Mutating a nanobody against the transcriptional regulator TrmB

Target, TrmB (possibly one domain of it): MIDFACKEFEIDAVVKCSLNLTRADLQILKYFIENDEKYHTAENISTSLNFDLSTAQKTVKKLHEKQILIRLQSNLDGGGYVFVYKVKSKKEIKDIIMSTVQSWIRRLENELEIWADDK

Starting nanobody, numbered sequentially along the chain: EVQLVESGGGLVQAGGSLRLSCAASGFTLSGGINTWYRQAPGKEREWVAAIMNNGSTQYADSVKGRFTISRDNSKNTVYLQMNSLKPEDTAVYYCNVFIFVNRADIDEYWGQGTQVTVSS

Predicted structure:
């Protein structure tokens, strides 16, 4: 029996752990989820939650790389562009978390098979 | 003074097509990101598709390949062409626009919605 399977699930802790989030990452993700119909820039997140811009930038990049946020592009009046982010649905996030855990299980299974066959 | 008005909803049989329109007055649609959302009875509102001010598009996985978002700047109107409709597409469809005032400040405007009903 796997010992960690007996722990109570706190949804914030499960999300943070499964997605390898810092405390700041989780706070920002929760803000996205609470405002799930809105688009945000890193600058918007920084001002709204009073984080340093660099923290907000690192978090939105990380969450986008993990496919939790969709990223869109908007032109700016003076030229250039800005990336804007919107969180995916809770159902989509659940599927991503489940896929991550299942991938980890497959990797664990492969490593244990190798170890068990090693002489 | 800003208005978004959706139209084109109705009753359609599964496999059919509808074209939704979202006409804007009081501002220029191409200045922001135009998005279609939908809300089925008893469910949370769901993001469907977006068209950016540079013309690029993105879609939810559930509609990719069946729905096409487009914009006609001369008519200040955004469209959602819905093909191969399924009963699970039944919802009130809303358009909105997000306008980037600056890099930190974002305004949003919503339409009142149009009903789409897909019968089996």
């Amino acid at each position: 029996m796997i010992d960690f399977a007996c722990k109570e699930f706190e949804i914030d802790a499960v999300v943070k752990c499964s997605l390898n989030l810092t405390r700041a990452d989780l706070q920002i993700l929760k803000y996205f989820i609470e405002n799930d119909e809105k688009y945000h820039t890193a600058e918007n997140i920084s001002t709204s939650l009073n984080f340093d811009l660099s923290t907000a930038q690192k978090t939105v990049k990380k969450l986008h790389e993990k496919q939790i946020l969709i990223r869109l592009q908007s032109n700016l009046d003076g030229g250039g562009y800005v990336f804007v982010y919107k969180v995916k649905s809770k159902k989509e996030i659940k599927d991503i978390i489940m896929s991550t855990v299942q991938s980890w299980i497959r990797r664990l299974e492969n490593e244990l098979e190798i170890w068990a066959d090693d002489k | 003074e800003v208005q978004l008005v959706e139209s084109g909803g109705g009753l359609v049989q599964a496999g059919g097509s509808l074209r939704l329109s979202c006409a804007a007055s009081g501002f220029t649609l191409s200045g922001g990101i135009n998005t279609w959302y939908r809300q089925a009875p008893g469910k949370e509102r769901e993001w469907v598709a977006a068209i950016m001010n540079n013309g690029s598009t993105q879609y939810a996985d559930s509609v990719k390949g069946r729905f096409t978002i487009s914009r006609d700047n001369s008519k200040n109107t955004v469209y959602l062409q819905m093909n191969s409709l399924k009963p699970e597409d039944t919802a009130v469809y809303y358009c909105n626009v997000f306008i980037f005032v600056n890099r930190a400040d974002i305004d949003e405007y919503w339409g009142q919605g149009t009903q789409v009903t897909v019968s089996s």

Every structure and binding outcome here was computed, and nothing was measured.

The first round made R103G in CDR3, and the variant was expected to fall short of the starting design, our initial reference, in binding the target. The arginine had formed a salt bridge with target E43, packed against L76 and V82, and hydrogen-bonded to T41 through its backbone. Glycine, with no side chain, only grazed this surface.

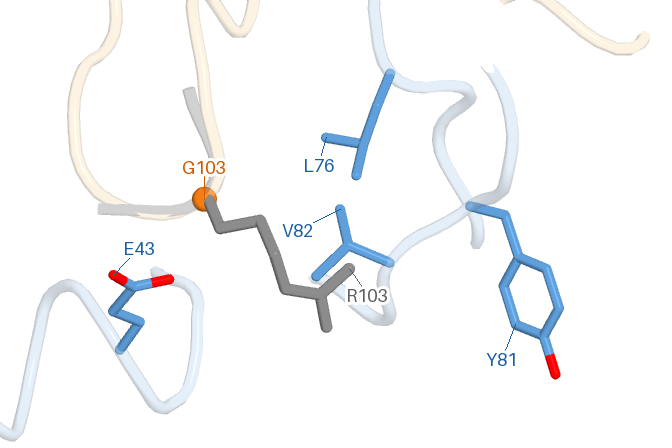
R103G near target E43, L76, Y81 and V82, with the old side chain gray, the new one orange and target residues blue. Only one of the repeated predictions is pictured each time, with dashes for its possible hydrogen bonds; some don't hold up in repeat predictions, and the text doesn't count them.

For F98I, also in CDR3, the predicted binding outcome against the reference was a wash. Phenylalanine had rested against target K38 and Y39, whereas isoleucine reached only Y39. Nearby contacts rearranged, with binder Y37 replacing T35 as a hydrogen-bond partner of Y39. The aromatic ring seemed dispensable.

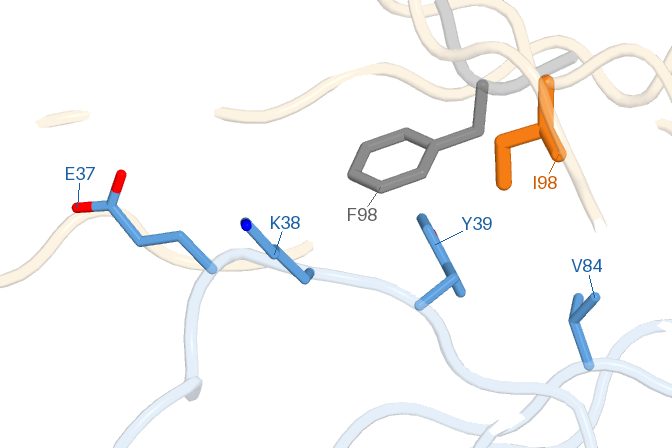
F98I with target E37, K38, Y39 and V84.

Once N53T was made in CDR2, the modelled interaction was strengthened. Threonine kept the packing on target S74 and N75 and the hydrogen bond to the N75 backbone, but gave up asparagine's bond to S74. The contacts did not explain the gain, though a compact, branched side chain may have steadied the loop. This variant became the reference.

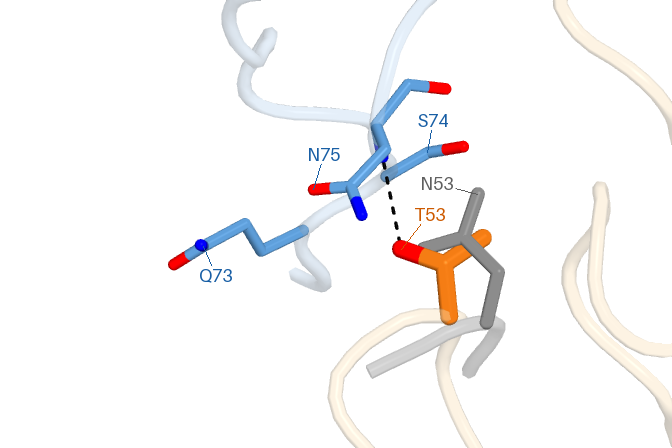
N53T with target Q73, S74 and N75.

In comparison to the new reference, the binder carrying R103L showed a large loss of predicted affinity. Leucine still packed on target E43, L76 and V82 and kept the backbone bond to T41. Missing were the salt bridge to E43 and a hydrogen bond that arginine made, in this reference, to the target's Y81 backbone. Packing alone apparently could not replace the charged tip.

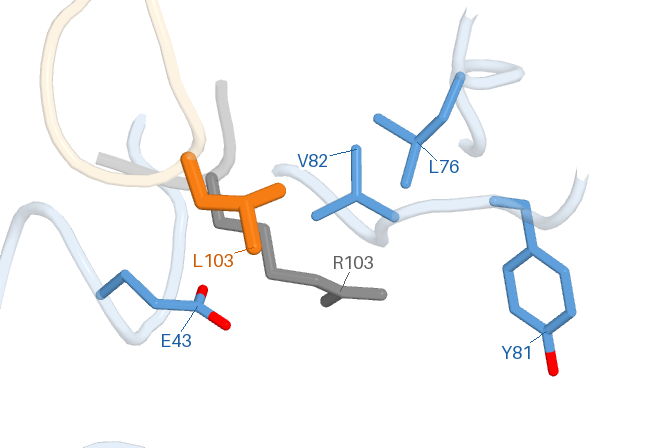
R103L with target E43, L76, Y81 and V82.

According to the prediction, E108K in CDR3 probably left the binder holding the target much less tightly. Glutamate had formed a salt bridge with target K38, while lysine found no lasting partner. Reversing the charge likely turned attraction into repulsion, and the binder's framework also lost packing on target E37 and K86.

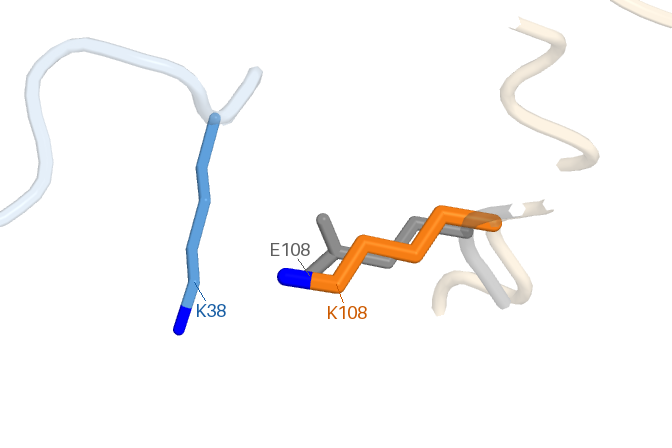
E108K with target K38.

When F100I was modelled in CDR3, the complex was destabilized. Phenylalanine had lain across target T41, S74 and V84. Isoleucine kept the latter pair and picked up V82, but lost T41, and binder I33 and T35 lost contact with target Y39. A flat ring plausibly covered this patch better than a branched chain did.

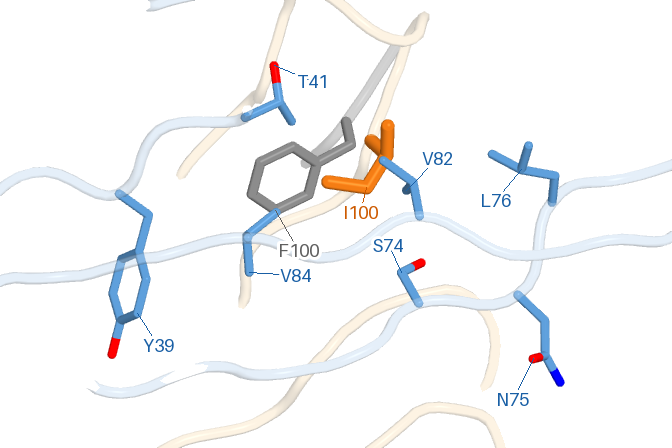
F100I with target T41, S74, V82 and V84.

Given R103F, the variant was expected to bind more weakly than the reference. Like leucine, phenylalanine preserved the packing on target E43, L76 and V82 but offered neither the salt bridge nor the bond to the Y81 backbone. Neighbouring binder A104 also lost its contacts with target E43 and N44. Bulk again seemed a poor substitute for arginine's polar interactions.

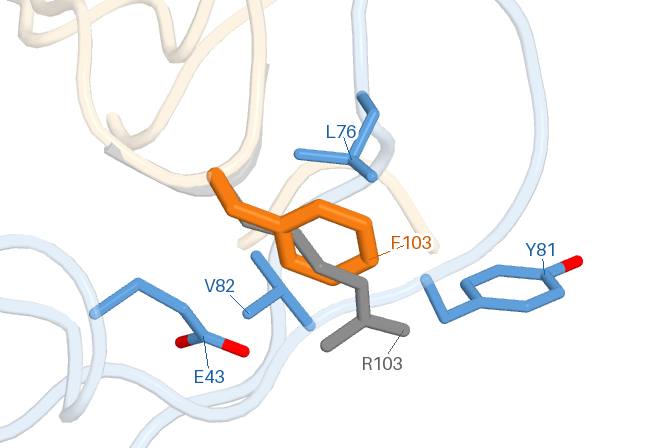
R103F with target E43, L76, Y81 and V82.

With V101D in CDR3, the computed outcome was neither a gain nor a loss. Valine had only brushed target D77, and aspartate placed a like charge near it. Repulsion might have been anticipated, but charges at the edge of an interface can be screened by water, which may explain the tolerance.

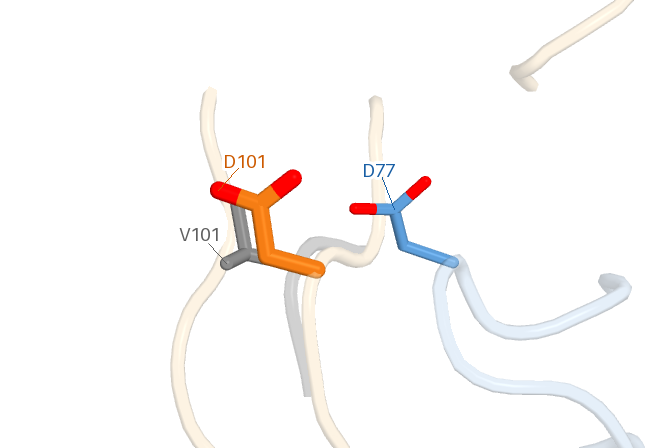
V101D with target D77.

After F98D, the predicted interaction stayed about as strong as in the reference. Aspartate abandoned the ring's packing on target K38 and Y39 and instead formed a salt bridge with K38. The charge pair may have offset the lost packing. With no advantage, the mutation was not kept.

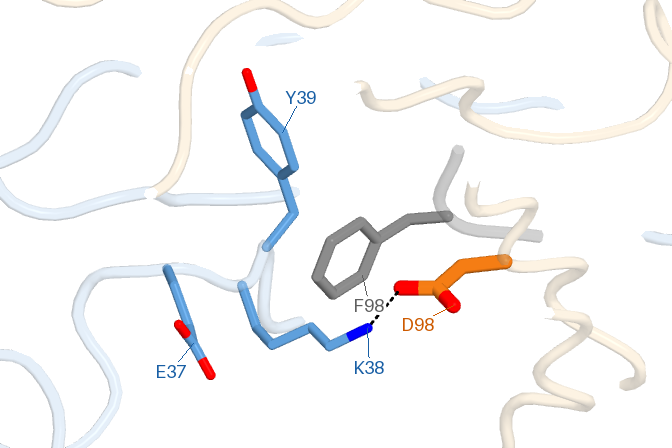
F98D with target E37, K38 and Y39.

Relative to the reference, F98K brought a large drop in computed affinity. Lysine lost the ring's contact with target K38 and hardly reached Y39. Since both isoleucine and aspartate had been tolerated, removing the ring was unlikely to be the whole cause. A positive charge near K38 was the more plausible problem.

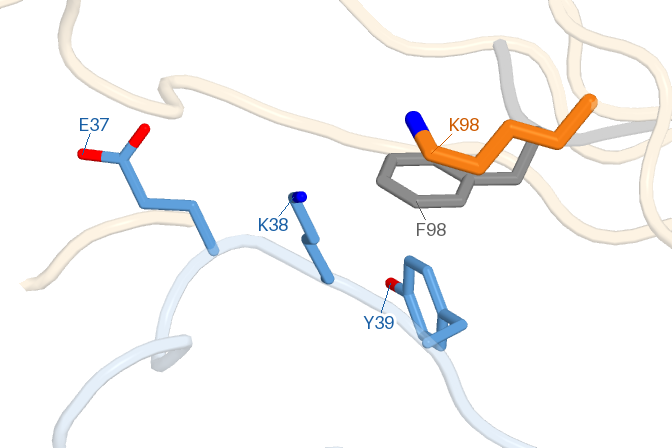
F98K with target E37, K38 and Y39.

In the model, I33T in CDR1 probably loosened binding a great deal. Isoleucine had nestled among target Y39, L72, S74 and V84. Threonine traded all that packing for a hydrogen bond to the Q73 backbone, and framework W47 of the binder lost its contacts with target Y39 and K86. A small polar residue seemed ill suited to this mostly hydrophobic site.

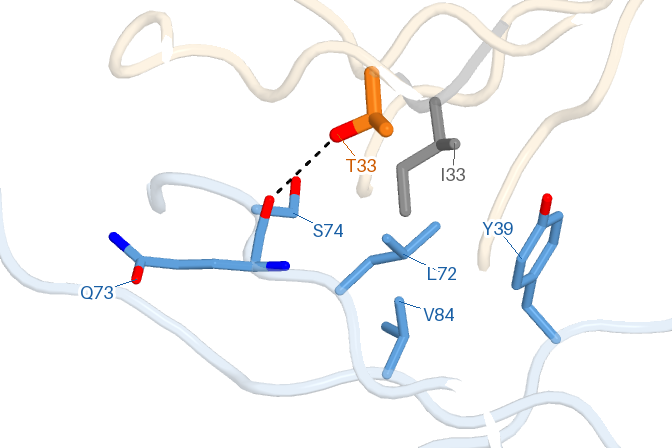
I33T with target Y39, L72, Q73, S74 and V84.

Modelling I99V in CDR3 gave a less stable complex. Isoleucine had made only glancing contact with target D77, and valine made no consistent contact. So small a difference did not account for the loss, although the residue may have helped shape the loop.

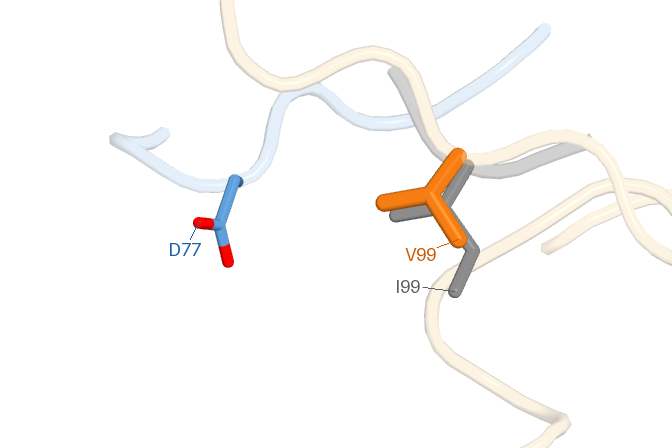
I99V with target D77.

With F100R in place, the variant was expected to fall far short of the reference. No reliable bound arrangement emerged, so no new contacts could be read. One possibility was that the uncharged patch of target T41, S74 and V84, previously covered by the ring, could not accommodate a long, charged side chain.

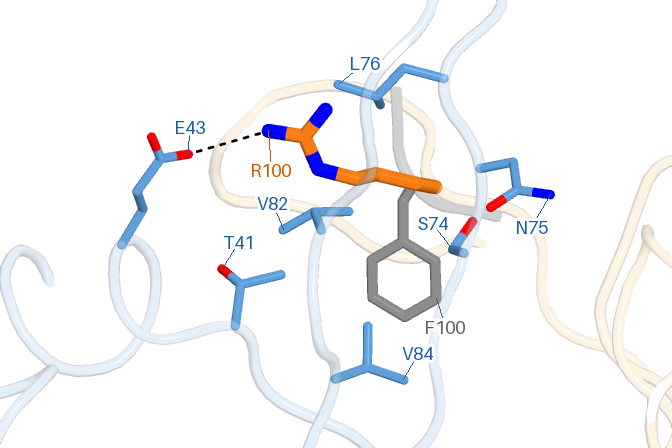
F100R with target T41, S74, V84 and neighbouring residues.

The predicted outcome for F100Y, set against the reference, was about even. Tyrosine retained the ring's packing on target T41, S74 and V84 and added a hydrogen bond to the Y39 backbone. Meanwhile binder A104 and I106 lost packing on target E43 and N44, respectively. The ring appeared to be what mattered, and the extra bond brought no net benefit.

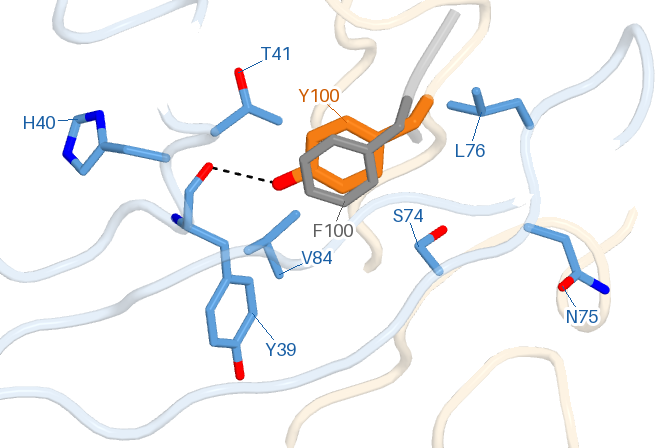
F100Y with target Y39, T41, S74 and V84.

Once I33V was introduced, the modelled interaction was severely undermined. Valine, just one carbon smaller than isoleucine, still touched target L72 and S74 but no longer reached Y39 or V84. Binder T35 and W47 also lost their hydrogen bonds to Y39. Taken with I33T, this suggested that the site needed isoleucine's reach as well as its hydrophobicity.

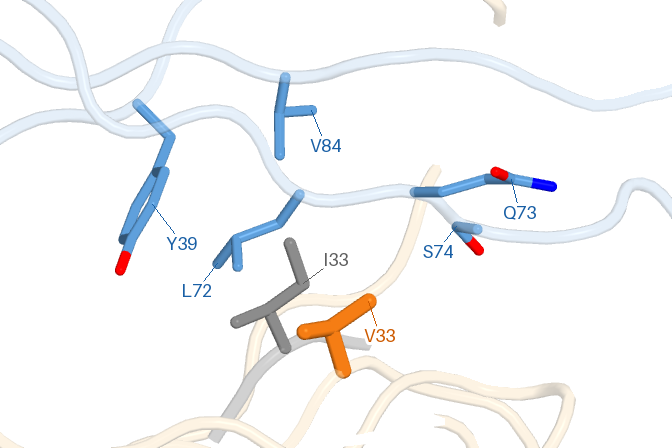
I33V with target Y39, L72, S74 and V84.

R103G was then made on the reference containing T53, and this binder showed a large loss of predicted affinity. Glycine merely skimmed target L76, with arginine's salt bridge, hydrogen bonds and packing all gone. Binder Y37 and W110 also stopped packing on target E37, suggesting that the effect spread beyond the loop.

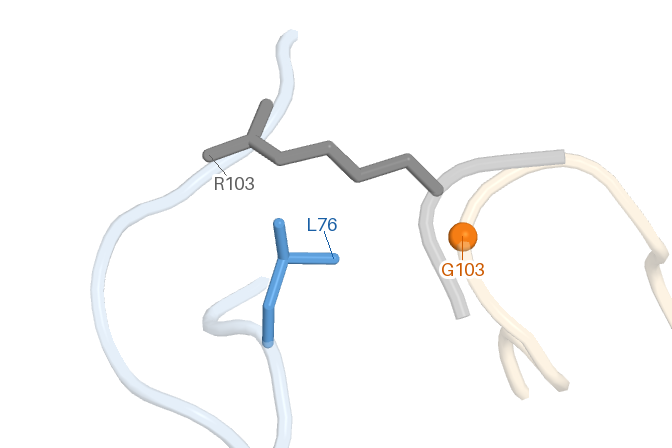
R103G near target L76, with the old binder laid onto the new pose.

By the prediction, T35N in CDR1 probably made binding much weaker. Asparagine kept threonine's hydrogen bond to target Y39 and even added packing on it. Elsewhere, binder W110 lost contact with target E37, and binder D61 came near the like-charged target E92. The local contacts did not explain the loss, though a small shift of the whole binder might have.

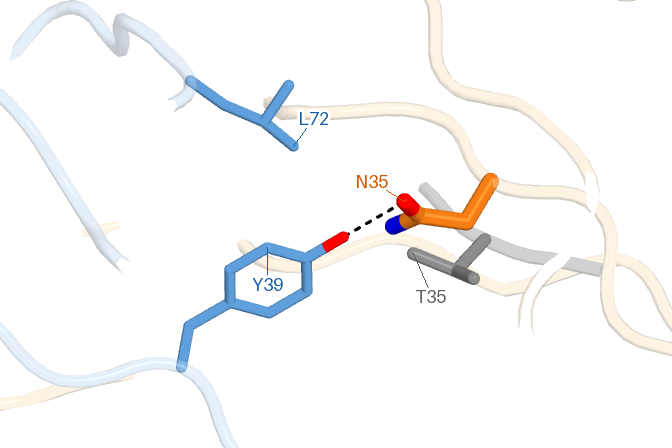
T35N with target Y39 and L72.

When M52D was modelled in CDR2, the complex was stabilized. Aspartate preserved methionine's packing on target L72 and Q73 and added a hydrogen bond to the Q73 backbone. Binder T53 also gained hydrogen bonds to that backbone, including one from its own main chain. The shorter, polar residue may have let CDR2 settle against the target's strand, outweighing some contacts lost elsewhere. The mutation was kept.

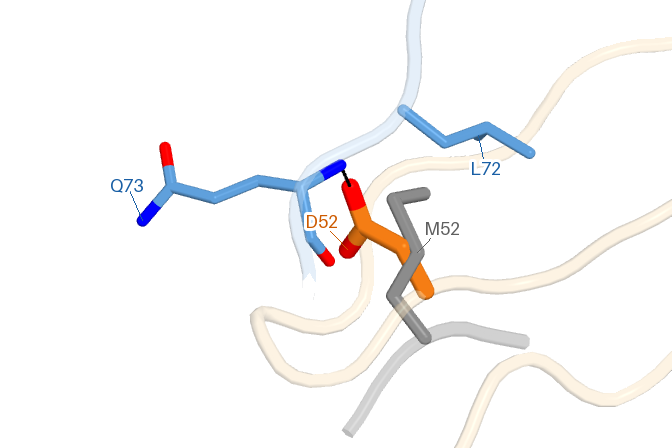
M52D with target L72 and Q73.

The best design overall thus carried M52D/N53T. It was predicted to bind far better than the starting nanobody, and its interface was modelled with confidence.

Final sequence: EVQLVESGGGLVQAGGSLRLSCAASGFTLSGGINTWYRQAPGKEREWVAAIDTNGSTQYADSVKGRFTISRDNSKNTVYLQMNSLKPEDTAVYYCNVFIFVNRADIDEYWGQGTQVTVSS

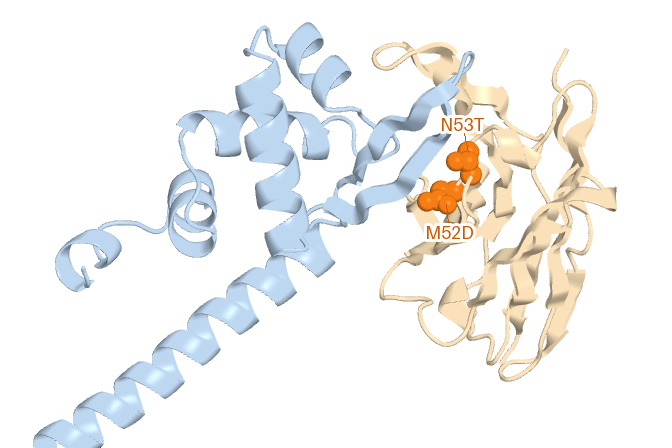
The whole final complex, with the target pale blue, the binder pale orange and the side chains changed by M52D/N53T as orange spheres.

The predictions favored a binder that covered the target's strand surface and neighbouring Y39 with well-fitted hydrophobic groups. Binder position 33 needed the reach of isoleucine to span target Y39, L72, S74 and V84, and position 100 did best with an aromatic ring, phenylalanine or tyrosine, over target T41, S74 and V84. Both improvements came in CDR2, where short, polar D52 and T53 hydrogen-bonded to the target backbone at Q73 and N75.

Around this core, the predictions favored complementary charges, with binder R103 facing target E43 and binder E108 facing target K38. Framework Y37, R45 and W47, never mutated, supplied further contacts on target E37, Y39, I70 and K86. Binder position 98 tolerated isoleucine or aspartate, and position 101 tolerated aspartate. The changes to avoid were lysine at 98 or 108 near target K38, glycine or hydrophobic residues at 103, isoleucine or arginine at 100, and smaller residues at 33. Even the conservative-looking T35N and I99V were disfavored, so threonine and isoleucine were best left in place there.